Biochemist: A glutamate sits among aromatic side chains on the strands of our target, a VOC domain-containing protein.

The target sequence is: MERVVGIGGYFLRASDPAALGAWYRDCLGLDADENGLWQPGAGPTVFAAFESGTDYFGSRTQQTMLNFRVRDLDAMLAQLRAVGADVADETQDMDGVGRFGWVTDPEGNRVELWQPA

The starting helical minibinder is: SSEEQIERMIEELLAKAARLRERARQLNPEPREEFNLELSSVMLLVRGKMFESKYMPPEQTIEALRRIREALERLREILREMFREQRQQ

Structure prediction before any mutation:
């Protein structure tokens, strides 16, 4: 039986795709090369479906939410605030899981930032 | 009730994860970092079910938590193997 073997890419809709790409590189340090090729750090990726009634992604029209691992959540949030990004005021700590924060990209997509425990 | 069962299962999983993380402190740094990331990623699934449980039939939540319990058991065996490898070095 044939199987998928990994995520080969993630694609976002944007009114200005070059500007959105630059935002991810400049604000989140998503170190893709000039062609968009990114070598993410090692480790598992969680793939999960949420019930359609969830509000966890912020807007109910947002169909998917990226969760990025970060080494230091406080540093990432401070960096994002310093550049004027739309950072949520709340964070969440859950013992055994990690720490969570959220930022909204220029297209209105909520993005989750996770410092693993 | 099913809600009480779900809460007990989540507490059990959190406690099991805490014990595994404590045991992993004795690994050398590189395998410890790898193990902890695997463990935290499995526990991210538990957190997802905590958010979803009130929107789903409880039977689906219970079954998902059972599968996560099995994943933690597999991590426990992986941890044992990592310690065996560490002792051979």
């Amino acid at each position: 039986m044939e199987r998928v073997v990994g995520i080969g890419g993630y694609f976002l809709r944007a009114s200005d795709p070059a500007a959105l790409g630059a935002w991810y590189r400049d604000c989140l340090g998503l170190d893709a090369d000039e062609n968009g090729l990114w070598q993410p750090g090692a480790g598992p990726t969680v793939f999960a479906a949420f019930e359609s009634g969830t509000d966890y992604f912020g807007s109910r029209t947002q169909q998917t939410m990226l969760n990025f691992r970060v080494r230091d959540l406080d540093a990432m949030l401070a960096q994002l605030r310093a550049v004027g990004a739309d950072v949520a005021d709340e964070t969440q700590d859950m013992d055994g899981v990690g720490r969570f924060g959220w930022v909204t990209d220029p297209e209105g997509n909520r993005v989750e930032l996770w410092q693993p425990a | 009730s099913s809600e009480e069962q779900i809460e007990r299962m989540i507490e059990e999983l959190l406690a099991k994860a805490a014990r595994l993380r404590e045991r992993a402190r004795q690994l050398n740094p590189e395998p410890r970092e790898e193990f902890n990331l695997e463990l935290s990623s499995v526990m991210l699934l538990v957190r997802g079910k905590m958010f979803e449980s009130k929107y789903m039939p409880p039977e689906q939540t219970i079954e998902a938590l059972r599968r996560i319990r099995e994943a933690l058991e597999r991590l426990r065996e992986i941890l044992r193997e990592m310690f065996r490898e560490q002792r051979q070095q």

Structural biologist: That is target E112, near Y56, F100 and W114, and the binder lays helix 2 across this surface. Every structure and outcome here is a computed view of the interface, with no laboratory measurement behind it. Mutations are always in the binder, and the partners they touch are the target's.

Biochemist: A17 in helix 1 has no steady contact, and F51 in helix 2 rests against target Y56. Is A17Q with F51H likely to harm binding?

Structural biologist: No, it is predicted to help, and this variant becomes the parent. Q17 reaches G96, H51 stays against Y56, and binder Y55 gains a hydrogen bond to the G53 backbone. Either mutation could be responsible.

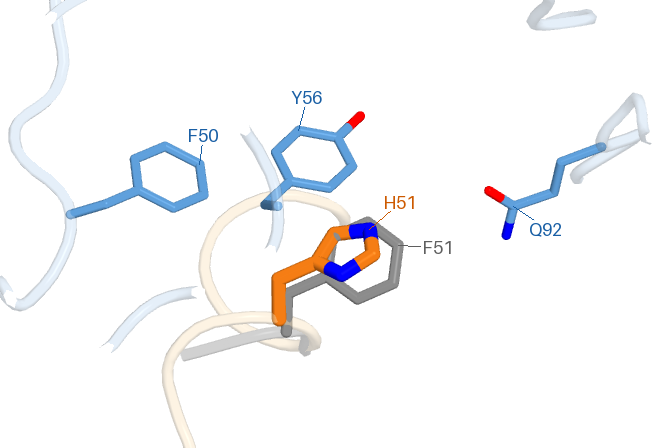
F51H near target F50, Y56 and Q92, with the old side chain gray, the new one orange and target residues blue. The close-ups each come from a single predicted structure, whose polar contacts are dashed; the discussion ignores those that don't recur across predictions.

Biochemist: Binder M56, in a loop, has no steady partner in this parent. Is binding better with M56Y?

Structural biologist: No, predicted about the same, so the parent stays. The tyrosine leans on target E51, apparently adding little.

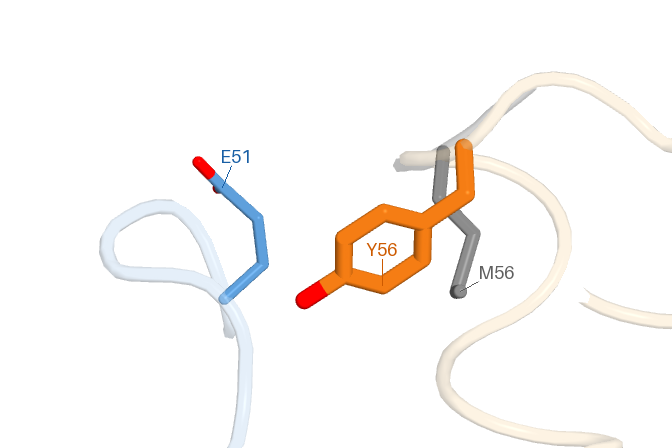
M56Y beside target E51.

Biochemist: R47 in helix 2 forms a salt bridge with E112, hydrogen-bonds to Y56 and Q92, and lies against Y56, M94 and F100. Does R47K give the target a stronger partner?

Structural biologist: No, an equivalent one as modelled, and arginine stays. Lysine keeps those polar bonds and most of the packing, plausibly because it too is long and positive.

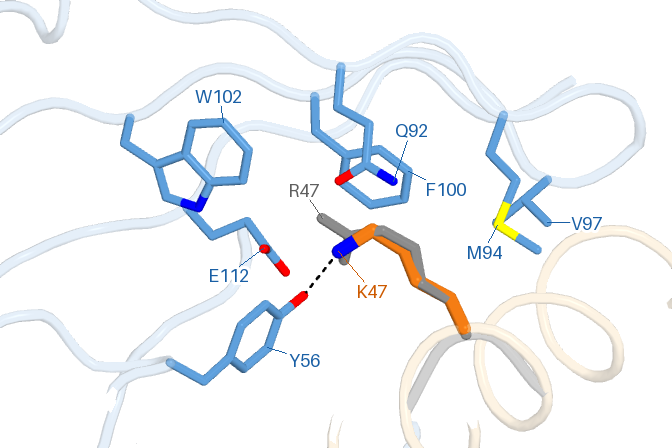
R47K among target Y56, Q92, M94, F100 and E112.

Biochemist: In helix 2, S40 touches W114 and P116 and bonds to the A117 backbone, while E52 touches F50 and bonds to the E51 backbone. Is S40F with E52V likely to hurt?

Structural biologist: Yes, predicted binding is far worse. The binder cannot be placed reliably, so there are no contacts to explain the loss.

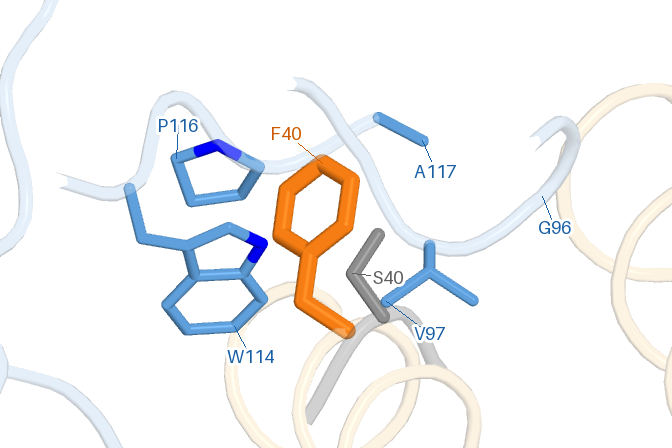
S40F overlaid on the parent's pose, near target V97, W114, P116 and A117.

Biochemist: R21 in helix 1 bonds to the G96 and A117 backbones. Y55 in helix 2 lies along E51, G53 and T54, bonding to G53. Is binding better with R21K and Y55F?

Structural biologist: No, predicted worse. K21 keeps only the A117 bond, and F55 packs as before without its hydrogen bond. Either loss might matter.

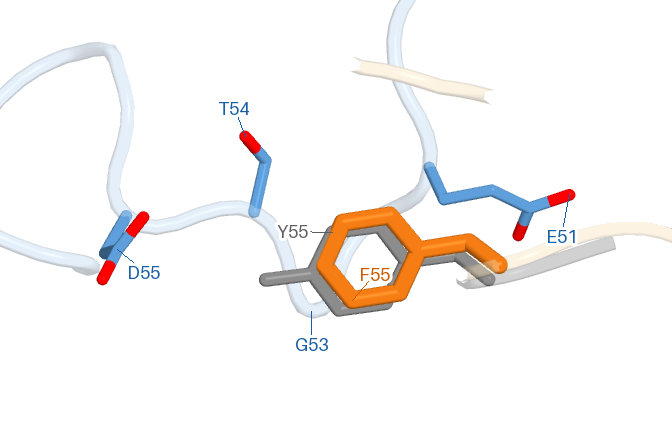
Y55F beside target E51, G53, T54 and D55.

Biochemist: Back to R47, which pairs with E112. Does R47Q make a stronger partner?

Structural biologist: No, a weaker one by prediction. Glutamine still bonds to Y56 and Q92, but the salt bridge goes, and binder L45 leaves V46. Hydrogen bonding alone seems a poor substitute for positive charge.

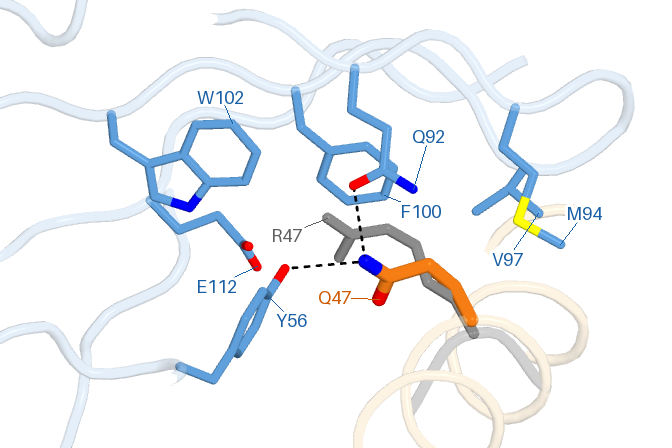
R47Q among target Y56, Q92, M94, F100 and E112.

Biochemist: N36 in helix 2 only grazes A117. Is N36W likely to be harmful?

Structural biologist: Yes, it is predicted to be. Tryptophan finds no steady partner, and binder R21, E38 and Y55 each lose a contact, so its bulk may shift the binder.

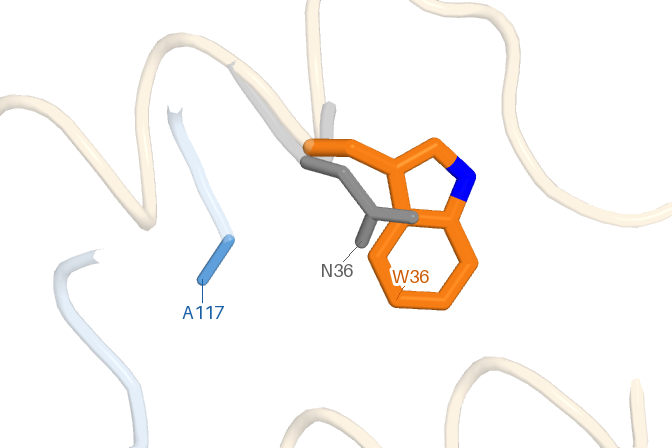
N36W near target A117.

Biochemist: L37 in helix 2 nestles against P44, R69 and P116. Is binding better with L37T?

Structural biologist: No, far worse in the prediction. Threonine merely brushes A42, G43, P44 and R69, and binder L44 and Y55 lose contacts too. It is probably too short and polar to anchor this end.

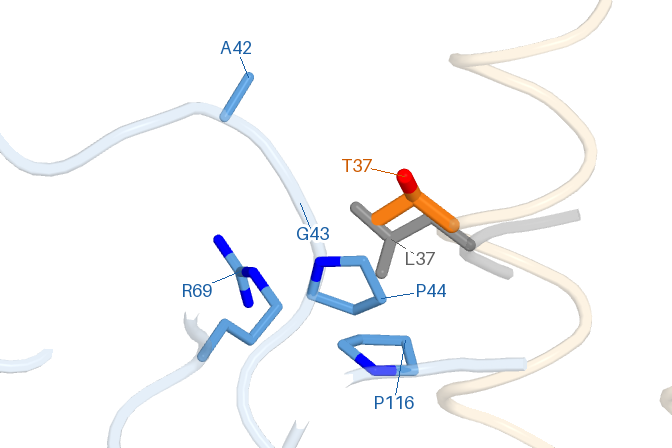
L37T among target A42, G43, P44, R69 and P116.

Biochemist: S40 sits against W114 and P116 and bonds to A117. Does S40L give a stronger partner?

Structural biologist: No, a far weaker one as computed. Leucine touches V97, W114, P116 and A117 but loses the hydrogen bond, while binder R21 and L37 lose contacts nearby. I infer that the spot suits a small, polar side chain.

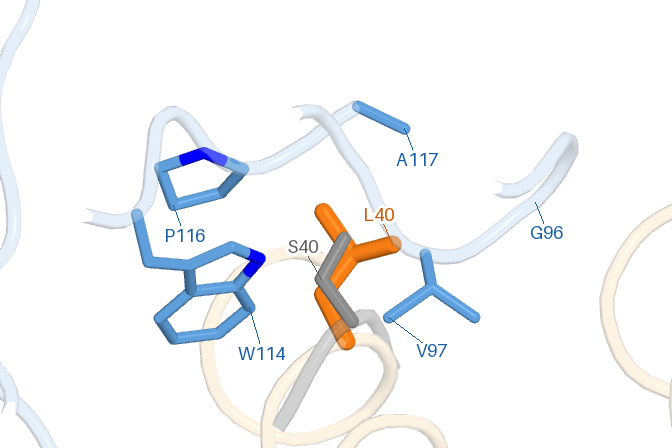
S40L near target V97, W114, P116 and A117.

Biochemist: L14 in helix 1 hardly reaches M94 and D95. Is L14F likely to harm binding?

Structural biologist: No, a benefit is predicted, and F14 joins the parent. The ring settles on M94 and V97, probably covering more hydrophobic surface, although binder Y55 loses its bond to G53.

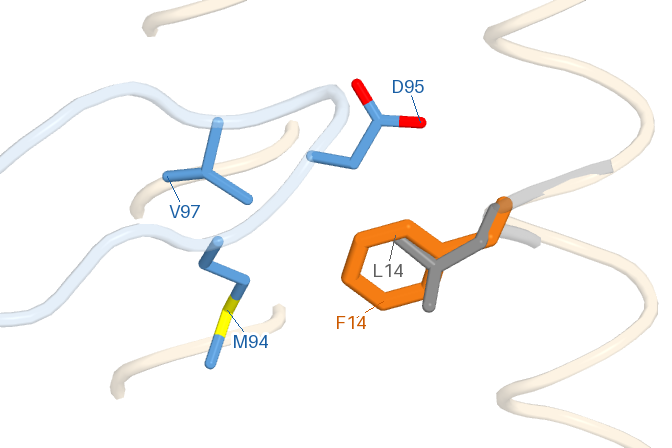
L14F beside target M94, D95 and V97.

Biochemist: R47 still bonds to Y56, Q92 and E112. Does this new parent bind better with R47K?

Structural biologist: No, predicted about the same, so arginine remains. Lysine keeps the Y56 bond and hydrophobic contacts but loses the Q92 bond and the salt bridge. Perhaps positive charge near E112 suffices without a direct pairing.

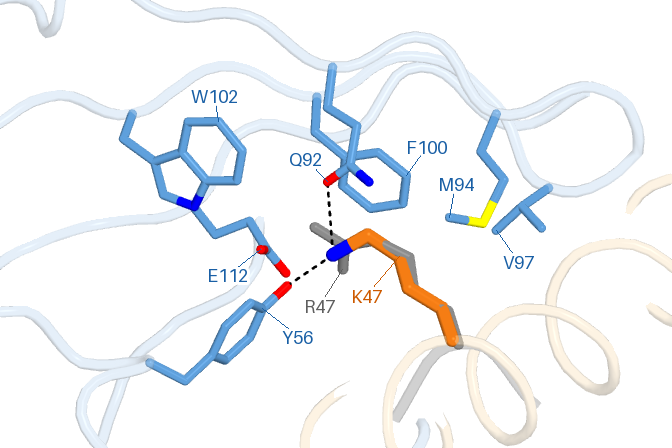
R47K among target Y56, Q92, M94, V97 and E112.

Biochemist: F14 covers M94 and V97, and S41 in helix 2 touches P44. Is F14I with S41F likely to hurt?

Structural biologist: Yes, the predicted loss is large. I14 only skims M94 and D95. F41 meets P44, V46, R69 and W114, but binder L37 comes off P44. The ring may displace it, though the two mutations' effects are entangled.

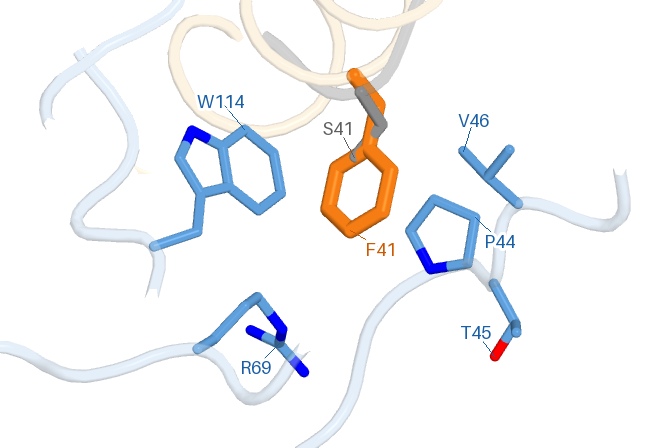
S41F among target P44, V46, R69 and W114.

Biochemist: Does F14I alone, replacing the ring over M94 and V97, make a stronger partner?

Structural biologist: No, a weaker one as modelled. Isoleucine holds M94 but misses V97, probably for lack of reach. The pair fares worse still, suggesting that S41F adds its own harm.

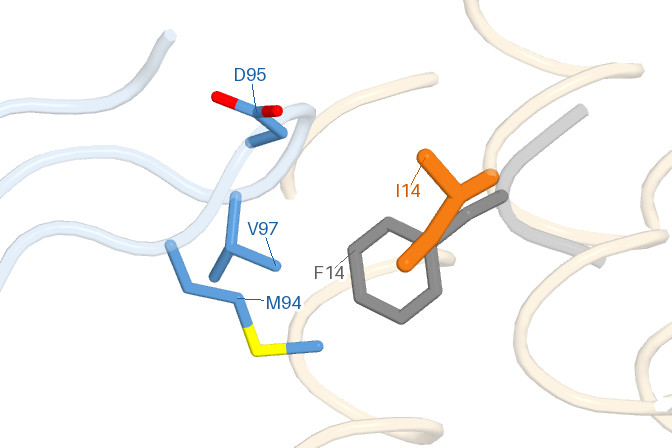
F14I beside target M94, D95 and V97.

Biochemist: Binder L44, in helix 2, sits among V46, V97, F100 and W114. Is binding better with L44Y?

Structural biologist: No, predicted about the same, and leucine stays. Tyrosine keeps those partners and hydrogen-bonds to E112, but binder S40, L45 and R47 each lose some packing, which may cancel the gain.

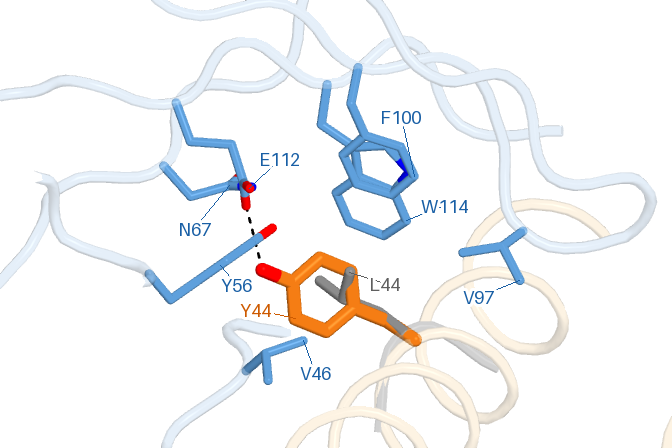
L44Y among target V46, V97, F100, E112 and W114.

Biochemist: R21 holds the G96 and A117 backbones, and R47 holds Y56, Q92 and E112. Does R21Y with R47I give a stronger partner?

Structural biologist: No, a far weaker one is predicted. Y21 scarcely meets A117, and I47 retains only M94 and V97. Losing the polar bonds at both positions is a plausible cause.

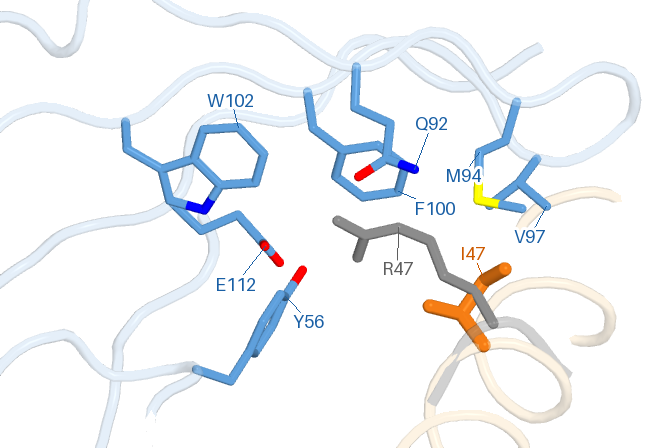
R47I among target Y56, Q92, M94, V97 and E112.

Biochemist: Is R47V by itself, replacing that same partner of Y56, Q92 and E112, likely to be harmful?

Structural biologist: Yes, predicted binding falls steeply. Valine touches M94 and V97 but makes no polar bonds and misses F100, presumably being too short as well as uncharged. A new salt bridge from binder E33 to target R71 does not compensate.

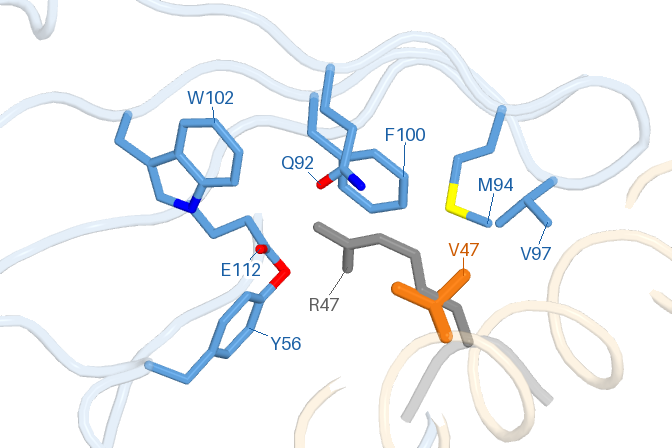
R47V among target Y56, Q92, M94, V97 and E112.

Biochemist: G48 in helix 2 makes only glancing contact with F50. Is binding better with G48I?

Structural biologist: Yes, predicted better, and I48 is carried forward. It lies against target A48 and F50, likely filling hydrophobic space that glycine leaves empty. Binder H51 also gains a hydrogen bond to target D55.

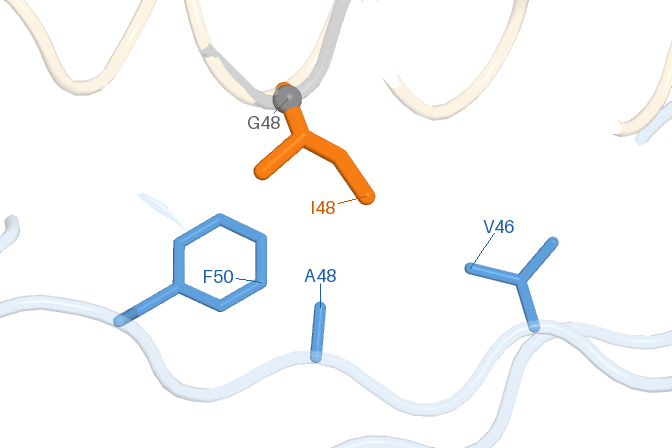
G48I beside target V46, A48 and F50.

Biochemist: N36 just brushes A117, and Q60 in helix 3 has no steady contact. Does N36I with Q60E make a stronger partner?

Structural biologist: No, a weaker one as computed. I36 still hardly meets A117, while E60 puts negative charge near target E51. Repulsion is plausible, but neither mutation is tested alone.

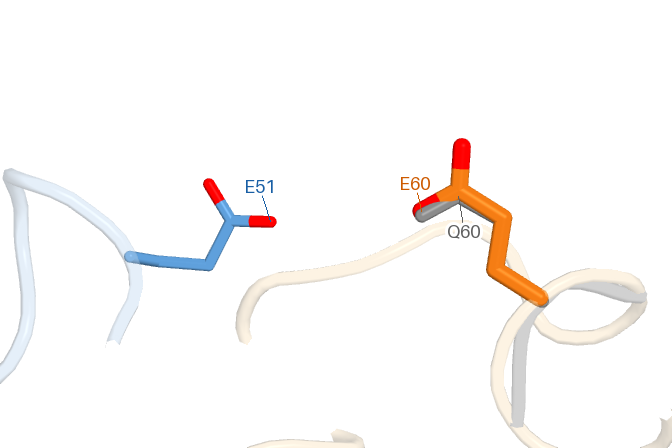
Q60E near target E51.

Biochemist: Which variant ranks best overall?

Structural biologist: The one carrying L14F, A17Q, G48I and F51H, with a confidently modelled interface and far better predicted binding than the start.

Its sequence is: SSEEQIERMIEELFAKQARLRERARQLNPEPREEFNLELSSVMLLVRIKMHESKYMPPEQTIEALRRIREALERLREILREMFREQRQQ

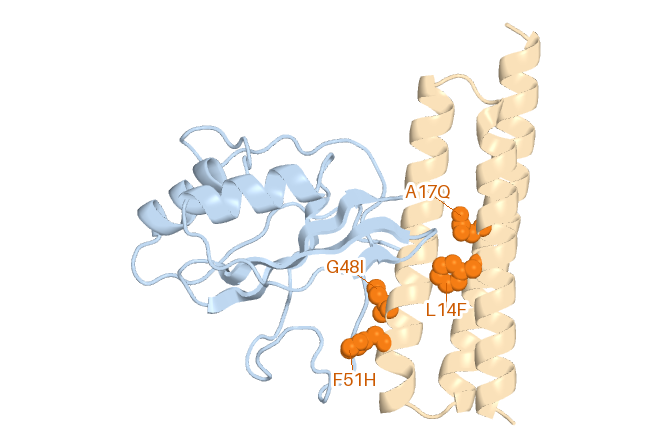
The final complex, with the target pale blue, the binder pale orange and side chains that differ from the start as orange spheres.

Biochemist: So what does this target want from a binder?

Structural biologist: The predictions favor a helix with well-fitted hydrophobic side chains: leucine at 37 against target P44 and P116, leucine or tyrosine at 44 over F100 and W114, and isoleucine at 48 against F50. Among them they favor a long, positive side chain at 47 near E112, and a small serine at 40 bonding to the A117 backbone. From helix 1, phenylalanine at 14 covers M94 and V97. Binder Q17 with H51, and R21 with Y55, are supported only as pairs.

They disfavor short or neutral residues at 47, smaller ones at 14 or 37, and bulk at 36, 40 and probably 41. Added negative charge near target E51 may also be worth avoiding.